Student: The target is the molybdopterin synthase sulfur carrier subunit from Hyphomicrobiales: MKIIFFAKIREIIGKEEENIAFPENVRTVNDMLSFLKEYNKIYYNVFENYDFLIACDEELVDMDYNISKTKEIAIFPPVTGG

The starting nanobody, numbered sequentially along its chain, is: QVKLEESGGGSVQTGGSLRLTCAASGRTSSVRFYGWFRQAPGKEREFVSGISWSGRPIGYADSVKGRFTISRDNAKNTVDLQMNSLKPEDTAIYYCAALEFIEEGGRRGLKYYWGQGTQVTVSS

Structure prediction before any mutation:
Amino acid sequence: MKIIFFAKIREIIGKEEENIAFPENVRTVNDMLSFLKEYNKIYYNVFENYDFLIACDEELVDMDYNISKTKEIAIFPPVTGG
Amino acid sequence: QVKLEESGGGSVQTGGSLRLTCAASGRTSSVRFYGWFRQAPGKEREFVSGISWSGRPIGYADSVKGRFTISRDNAKNTVDLQMNSLKPEDTAIYYCAALEFIEEGGRRGLKYYWGQGTQVTVSS
């Protein structure tokens, strides 16, 4: 799974993208976020303290969206600056 | 370049309804998301609802679930927000937004477009 970070989230994480092989029990966006929070403290900080939106294959999705067929996930803020 | 123009704002009493329309023009073929946001006096701008370019509603803020409905008309290139059962807490300037993914110097980025906003006032 390729994860792409944008704007302020990219700045905090310090990279444009991450490639992660998720366990088979990671099925939804929510599962992925929980996994990433345990994977790295920087992700925990971002997902707990900043607003963000998720797009799967360039389509905006909610937290229950199933990612089993998703090729790339974008994580970005709902508003730039301000 | 994408241009967004909101309409449909106004004053209503508690329990009333309003329908906001966002008309998108310009180079809209690369837009992937449209959304409605709002900003009450003295508060930060907050997400209200979003819709994908394919017309799939994405979500609603908890405070508006069951009362607001987002929809898209591809032929008219508009995104509407139907607001029912309005409350004084819904009083805000409502903004239409569009997002596209771009590439600058080999790097992936975002471009945000905003309308000027339309005032919604709900009196008790």

How does it sit on the target?

Tutor: The prediction cannot place it with confidence. Every structure and binding effect we discuss is computed, not measured.

Student: What does L110F, in the nanobody's CDR3, do?

Tutor: The modelled interface deteriorates. Neither version docks reliably, so contacts cannot tell us why. The starting sequence remains the working design.

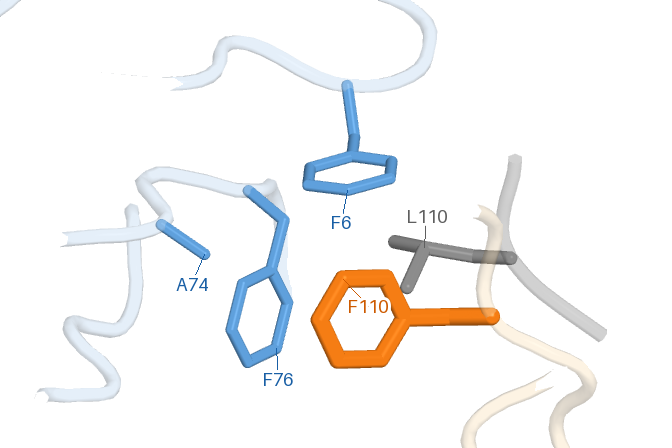
L110F near target F6, A74 and F76, with the old side chain gray, the new one orange and target residues blue. These views use one predicted model apiece and draw its polar contacts as dashes; the text goes by what most predictions agree on, which may be fewer bonds.

Student: What about R32S in CDR1, W53S in CDR2 and G109D in CDR3?

Tutor: This variant is predicted to bind more tightly and becomes the working design. A pose emerges, though S32 only grazes target E58, D109 brushes target F6, and S53 has no stable partner. Shedding bulk may let the loops settle, but no single mutation can take the credit.

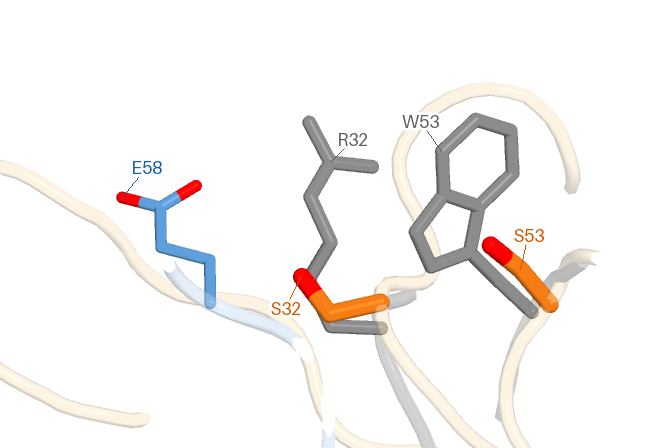
R32S and W53S, with target E58.

Student: And S54T in CDR2 with L110M?

Tutor: The modelled interface is about as good as before, so neither is kept. T54 hydrogen-bonds to target E59, which serine only skimmed, while methionine lies against target F6 and F76 just as leucine did.

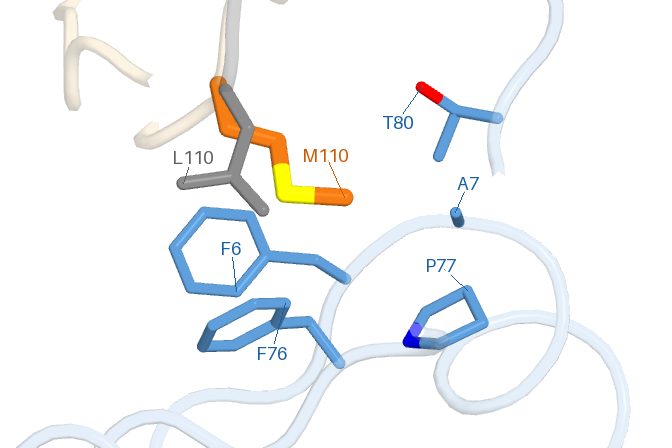
L110M among target F6, A7, F76, P77 and T80.

Student: L110M by itself?

Tutor: Predicted binding holds level, and leucine stays. The same two target rings are covered, and binder Y112 gains a hydrogen bond to the target backbone at P78. Either flexible hydrophobic side chain seems to suit this patch.

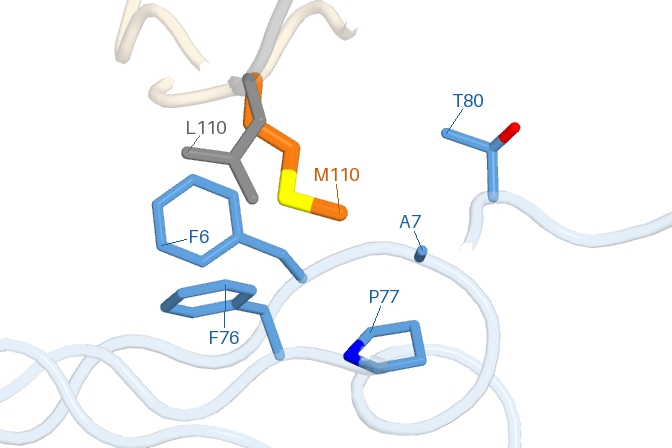
L110M alone, beside target F6, F76 and P77.

Student: What happens with S32R, D109G and, in CDR2, I58Y?

Tutor: The variant is predicted to bind more weakly and is dropped. R32 forms a salt bridge with target E58, and G109 still brushes target F6. At binder position 58, tyrosine contacts target L53 and L60, where isoleucine met L60 and V61. A new salt bridge evidently guarantees nothing.

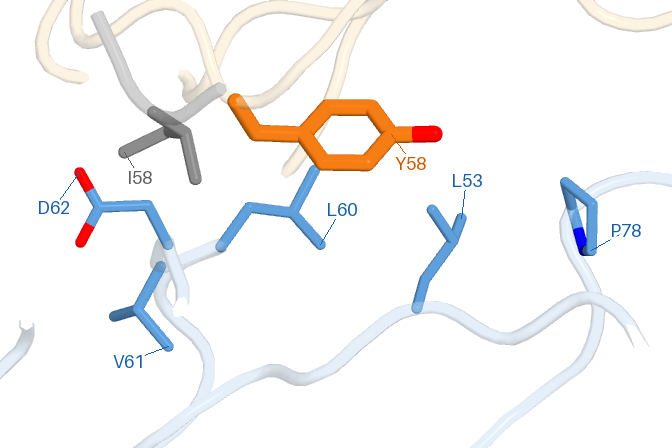
I58Y with target L53, L60, V61 and D62.

Student: How does D109I fare?

Tutor: The modelled interface deteriorates, so aspartate stays. It barely reached target F6, yet with isoleucine the pose becomes uncertain. Contacts don't explain this; a branched residue might alter the loop's shape.

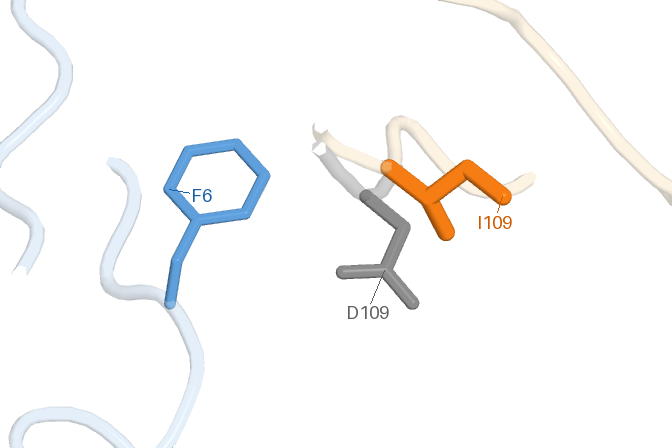
D109I next to target F6.

Student: Take F101M, R107N and R108Q, all in CDR3.

Tutor: Predicted binding is much weaker, and no reliable pose remains. In the working design, F101 nestles against target F6, A55, E58 and A74. R107 pairs with target E16, while R108 bridges to target E58 and E72 and rests on I4 and F6. Losing a ring and both positive charges probably removes too much anchorage, so all three stay.

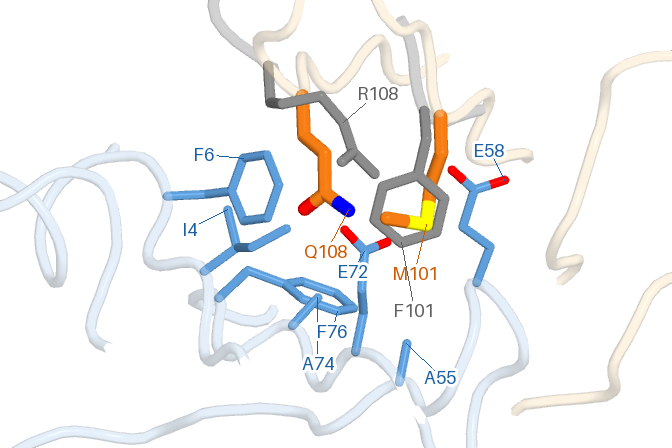
R108Q and F101M laid onto the earlier design's pose, with target I4, F6, A55, E58, E72, A74 and F76.

Student: What does F33G do in CDR1?

Tutor: The modelled interface improves greatly, making this the working design. The phenylalanine pressed on target L60 and F76, whereas glycine hardly reaches L60. But binder S32 now makes a backbone-to-backbone hydrogen bond with target L60, I58 reaches target D62, and Y112 bonds to the backbone of target P78, although R108 leaves target I4. The ring was probably a wedge that kept the backbones apart.

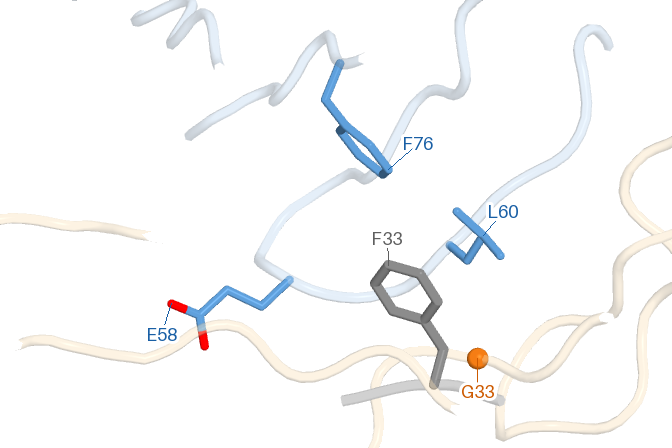
F33G with target E58, L60 and F76.

Student: And L99G, R107D and Y112G in CDR3?

Tutor: This variant is predicted to bind far more weakly, with no dependable placement, and is discarded. L99 covered target F76, while Y112 lay on target P78 and T80 and bonded to the backbone of P77 and P78. Glycines supply none of that and may loosen the loop. R107's charge reversal, near target R10, cannot be judged separately.

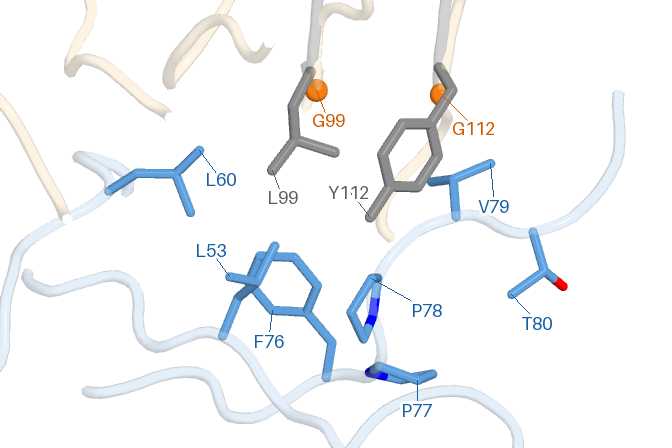
Y112G and L99G, with target L53, L60, F76, P77, P78 and T80.

Student: What about R56K, P57G and I58N in CDR2?

Tutor: The modelled interface deteriorates sharply, so none is kept. K56 lacks arginine's salt bridge to target D62, and N58 only skims target V61 and D62, where isoleucine sat snugly on L60 through D62. The backbone bonds from S32 to target L60 and Y112 to target P78 also go. Asparagine is probably too polar here, and replacing proline with glycine may slacken the loop.

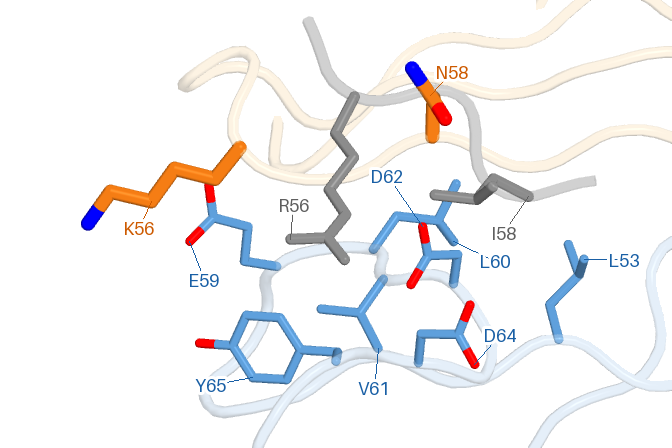
I58N and R56K, with target E59, L60, V61 and D62.

Student: Suppose we combine S32K, I58Y and, in CDR3, I102P.

Tutor: Much weaker binding is predicted, and the working design stands. K32 gains a salt bridge to target E58 but gives up serine's bonds to the backbone of E58 and L60. Y58 trades target D62 for L53, and position 102 has no lasting contact either way. F101 also loses target E58 and A74, suggesting that the larger residues disturb the seating.

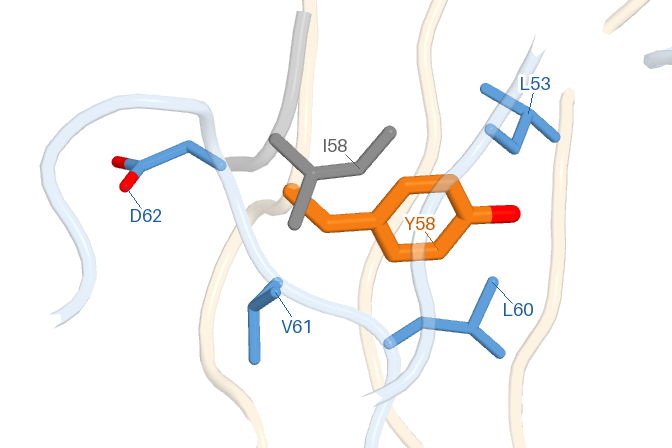
I58Y beside target L53, L60, V61 and D62.

Student: S32R, I58T and L99I?

Tutor: The modelled interface deteriorates badly and the pose is no longer trustworthy, so we keep none. These mutations hit S32's backbone bonds, I58's hydrophobic contact and L99's fit against target F76 all at once. Any of them could be responsible.

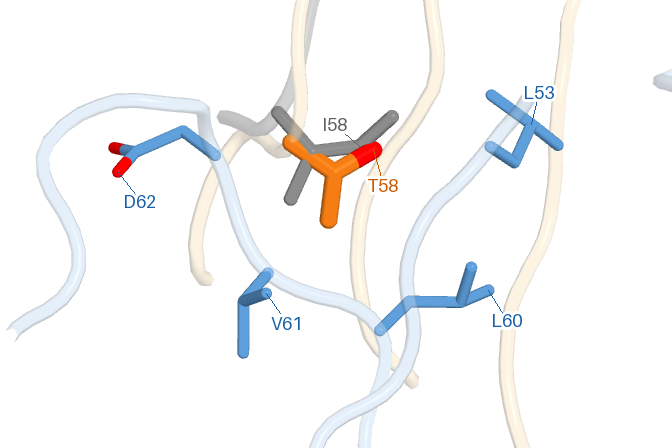
I58T with target L53, L60, V61 and D62.

Student: How about I58F with E103R and D109Y in CDR3?

Tutor: That is predicted to bind more weakly and is set aside. F58 keeps isoleucine's partners and adds target L53, while Y109 still only brushes target F6. Previously unengaged, position 103 now bridges to target E58, but R108 loses its own bridge there. The two arginines may compete for one carboxylate.

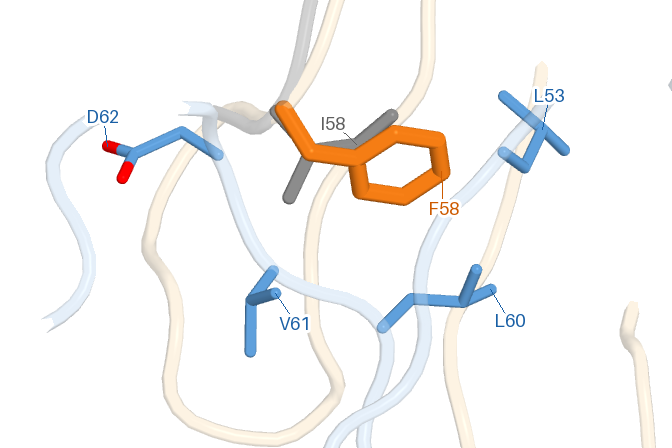
I58F with target L53, L60, V61 and D62.

Student: And E103Y with L110M?

Tutor: Predicted binding is essentially unchanged, so neither is adopted. Tyrosine, like glutamate, finds no steady partner at 103, and methionine again matches leucine on target F6 and F76.

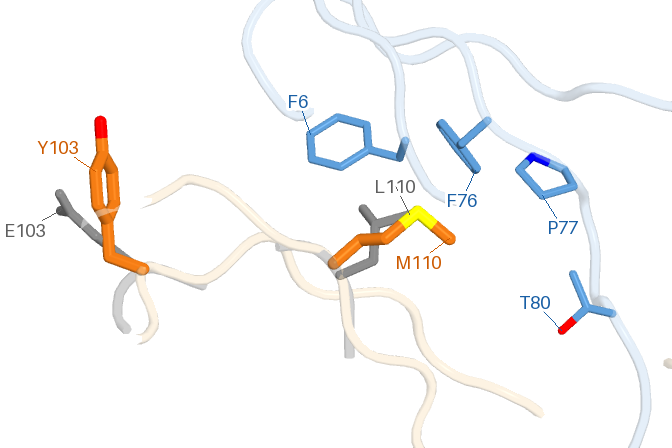
L110M and E103Y, with target F6, F76, P77 and T80.

Student: What of Y34L in CDR1, with D109E and Y112G?

Tutor: The modelled interface deteriorates, and the working design stays. E109 gains a salt bridge to target R10, but position 34 loses its light touch on target L60, and G112 abandons tyrosine's hold on target P77, P78 and T80. That last loss is a plausible cause, though it isn't isolated.

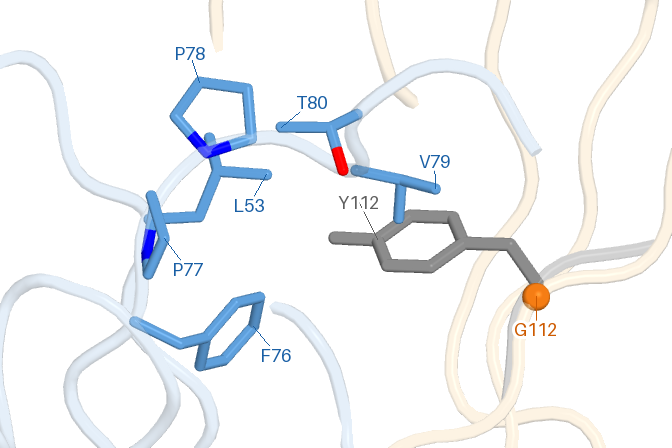
Y112G with target F76, P77, P78 and T80.

Student: I51Q and S54D in CDR2, plus R107L?

Tutor: The prediction is about even, so nothing carries forward. Position 51 grazes target L60 either way. D54 replaces a hydrogen bond to target E59 with a like charge nearby, but binder S53 takes over the bonding. L107 removes a positive charge close to target R10. These effects may cancel.

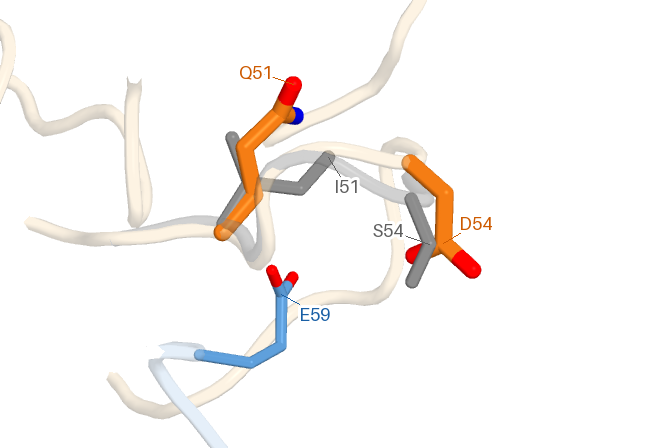
S54D and I51Q, with target E59.

Student: What do S32R, I58Y and Y112I do together?

Tutor: They are predicted to make binding far weaker, and all are dropped. R32 exchanges serine's backbone bonds for a salt bridge to target E58, and Y58 shifts from target D62 toward L53. I112 retains only target T80, and L110 slips off target F6. The seating seems disturbed in several places.

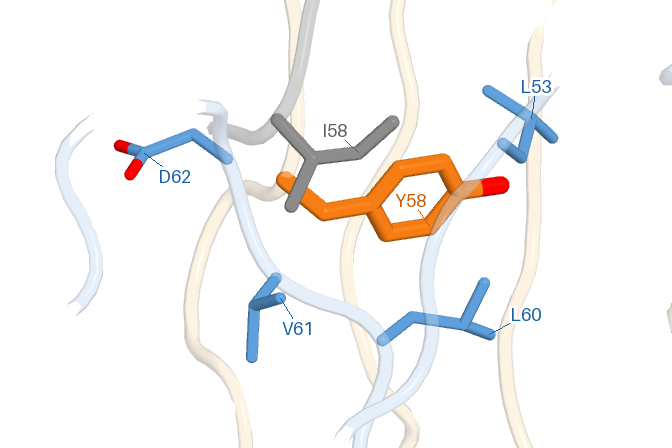
I58Y near target L53, L60, V61 and D62.

Student: And E103Y with Y112W?

Tutor: The modelled interface improves, and both enter the working design. Y103 still has no stable contact. W112 rests against target L53, leaving tyrosine's partners P77, P78 and T80, while F101 loses target F76 and R108 loses target F6. Since E103Y made no difference alongside L110M, tryptophan's broad hydrophobic face is the likelier cause, but the contacts don't settle it.

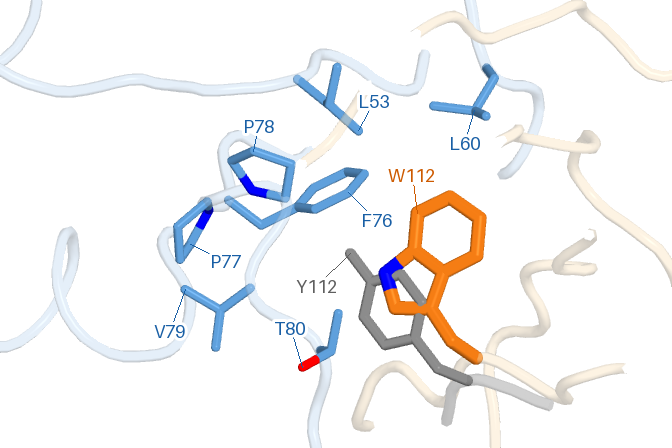
Y112W with target L53, L60, F76, P77, P78 and T80.

Student: What does S32K do alone?

Tutor: Weaker binding is predicted, so serine stays. Lysine keeps the backbone pairing with target L60 and leans on target E58, but loses the hydrogen bond to E58's backbone. The bond to target E59 also passes from S54 to S53. A short hydroxyl side chain appears to fit this spot better than a long charged one.

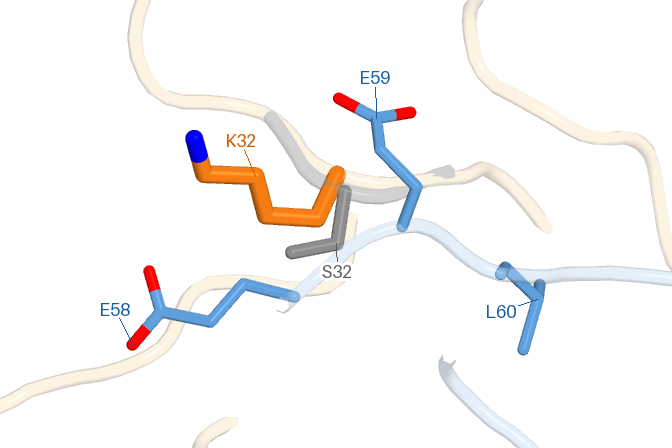
S32K with target E58, E59 and L60.

Student: Which design is best overall?

Tutor: The one carrying R32S, F33G, W53S, E103Y, G109D and Y112W. It has a confident modelled interface and is predicted to bind far more tightly than the start: QVKLEESGGGSVQTGGSLRLTCAASGRTSSVSGYGWFRQAPGKEREFVSGISSSGRPIGYADSVKGRFTISRDNAKNTVDLQMNSLKPEDTAIYYCAALEFIYEGGRRDLKWYWGQGTQVTVSS

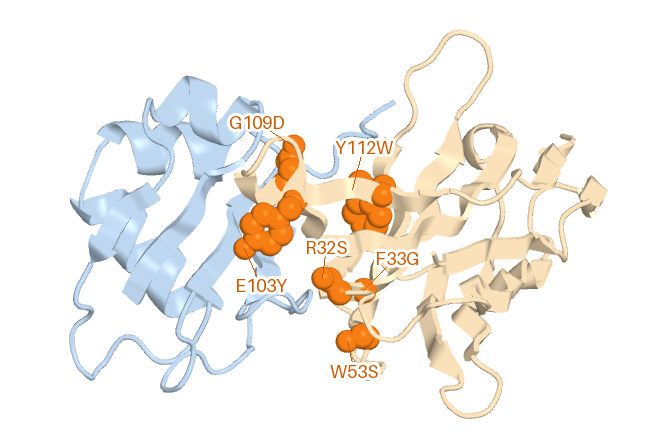
The final complex, with the target pale blue, the binder pale orange and side chains differing from the start as orange spheres.

Student: So what does this target want from a binder?

Tutor: The predictions favor hydrophobic cover for its strands. Binder F101 sits on target F6, A55 and A74, L99 on F76, and leucine or methionine at 110 on F6 and F76. W112 covers target L53, while framework F37 and F47 meet target P78.

Along the target's E58 to D62 loop, they favor a close approach: serine at binder 32 for backbone hydrogen bonds, glycine at 33 for room, isoleucine at 58 against target L60 and V61, and S54 bonding to target E59. Arginines answer the surrounding acids, with R56 on target D62, R108 on E58 and E72, and the seemingly more dispensable R107 on E16.

They disfavor phenylalanine at 33, long positive side chains at 32 and isoleucine at 109. Variants that replaced I58 or stripped CDR3's large hydrophobic residues also fared worse, though always with other mutations present. Above all, they favor preserving the close fit over adding salt bridges.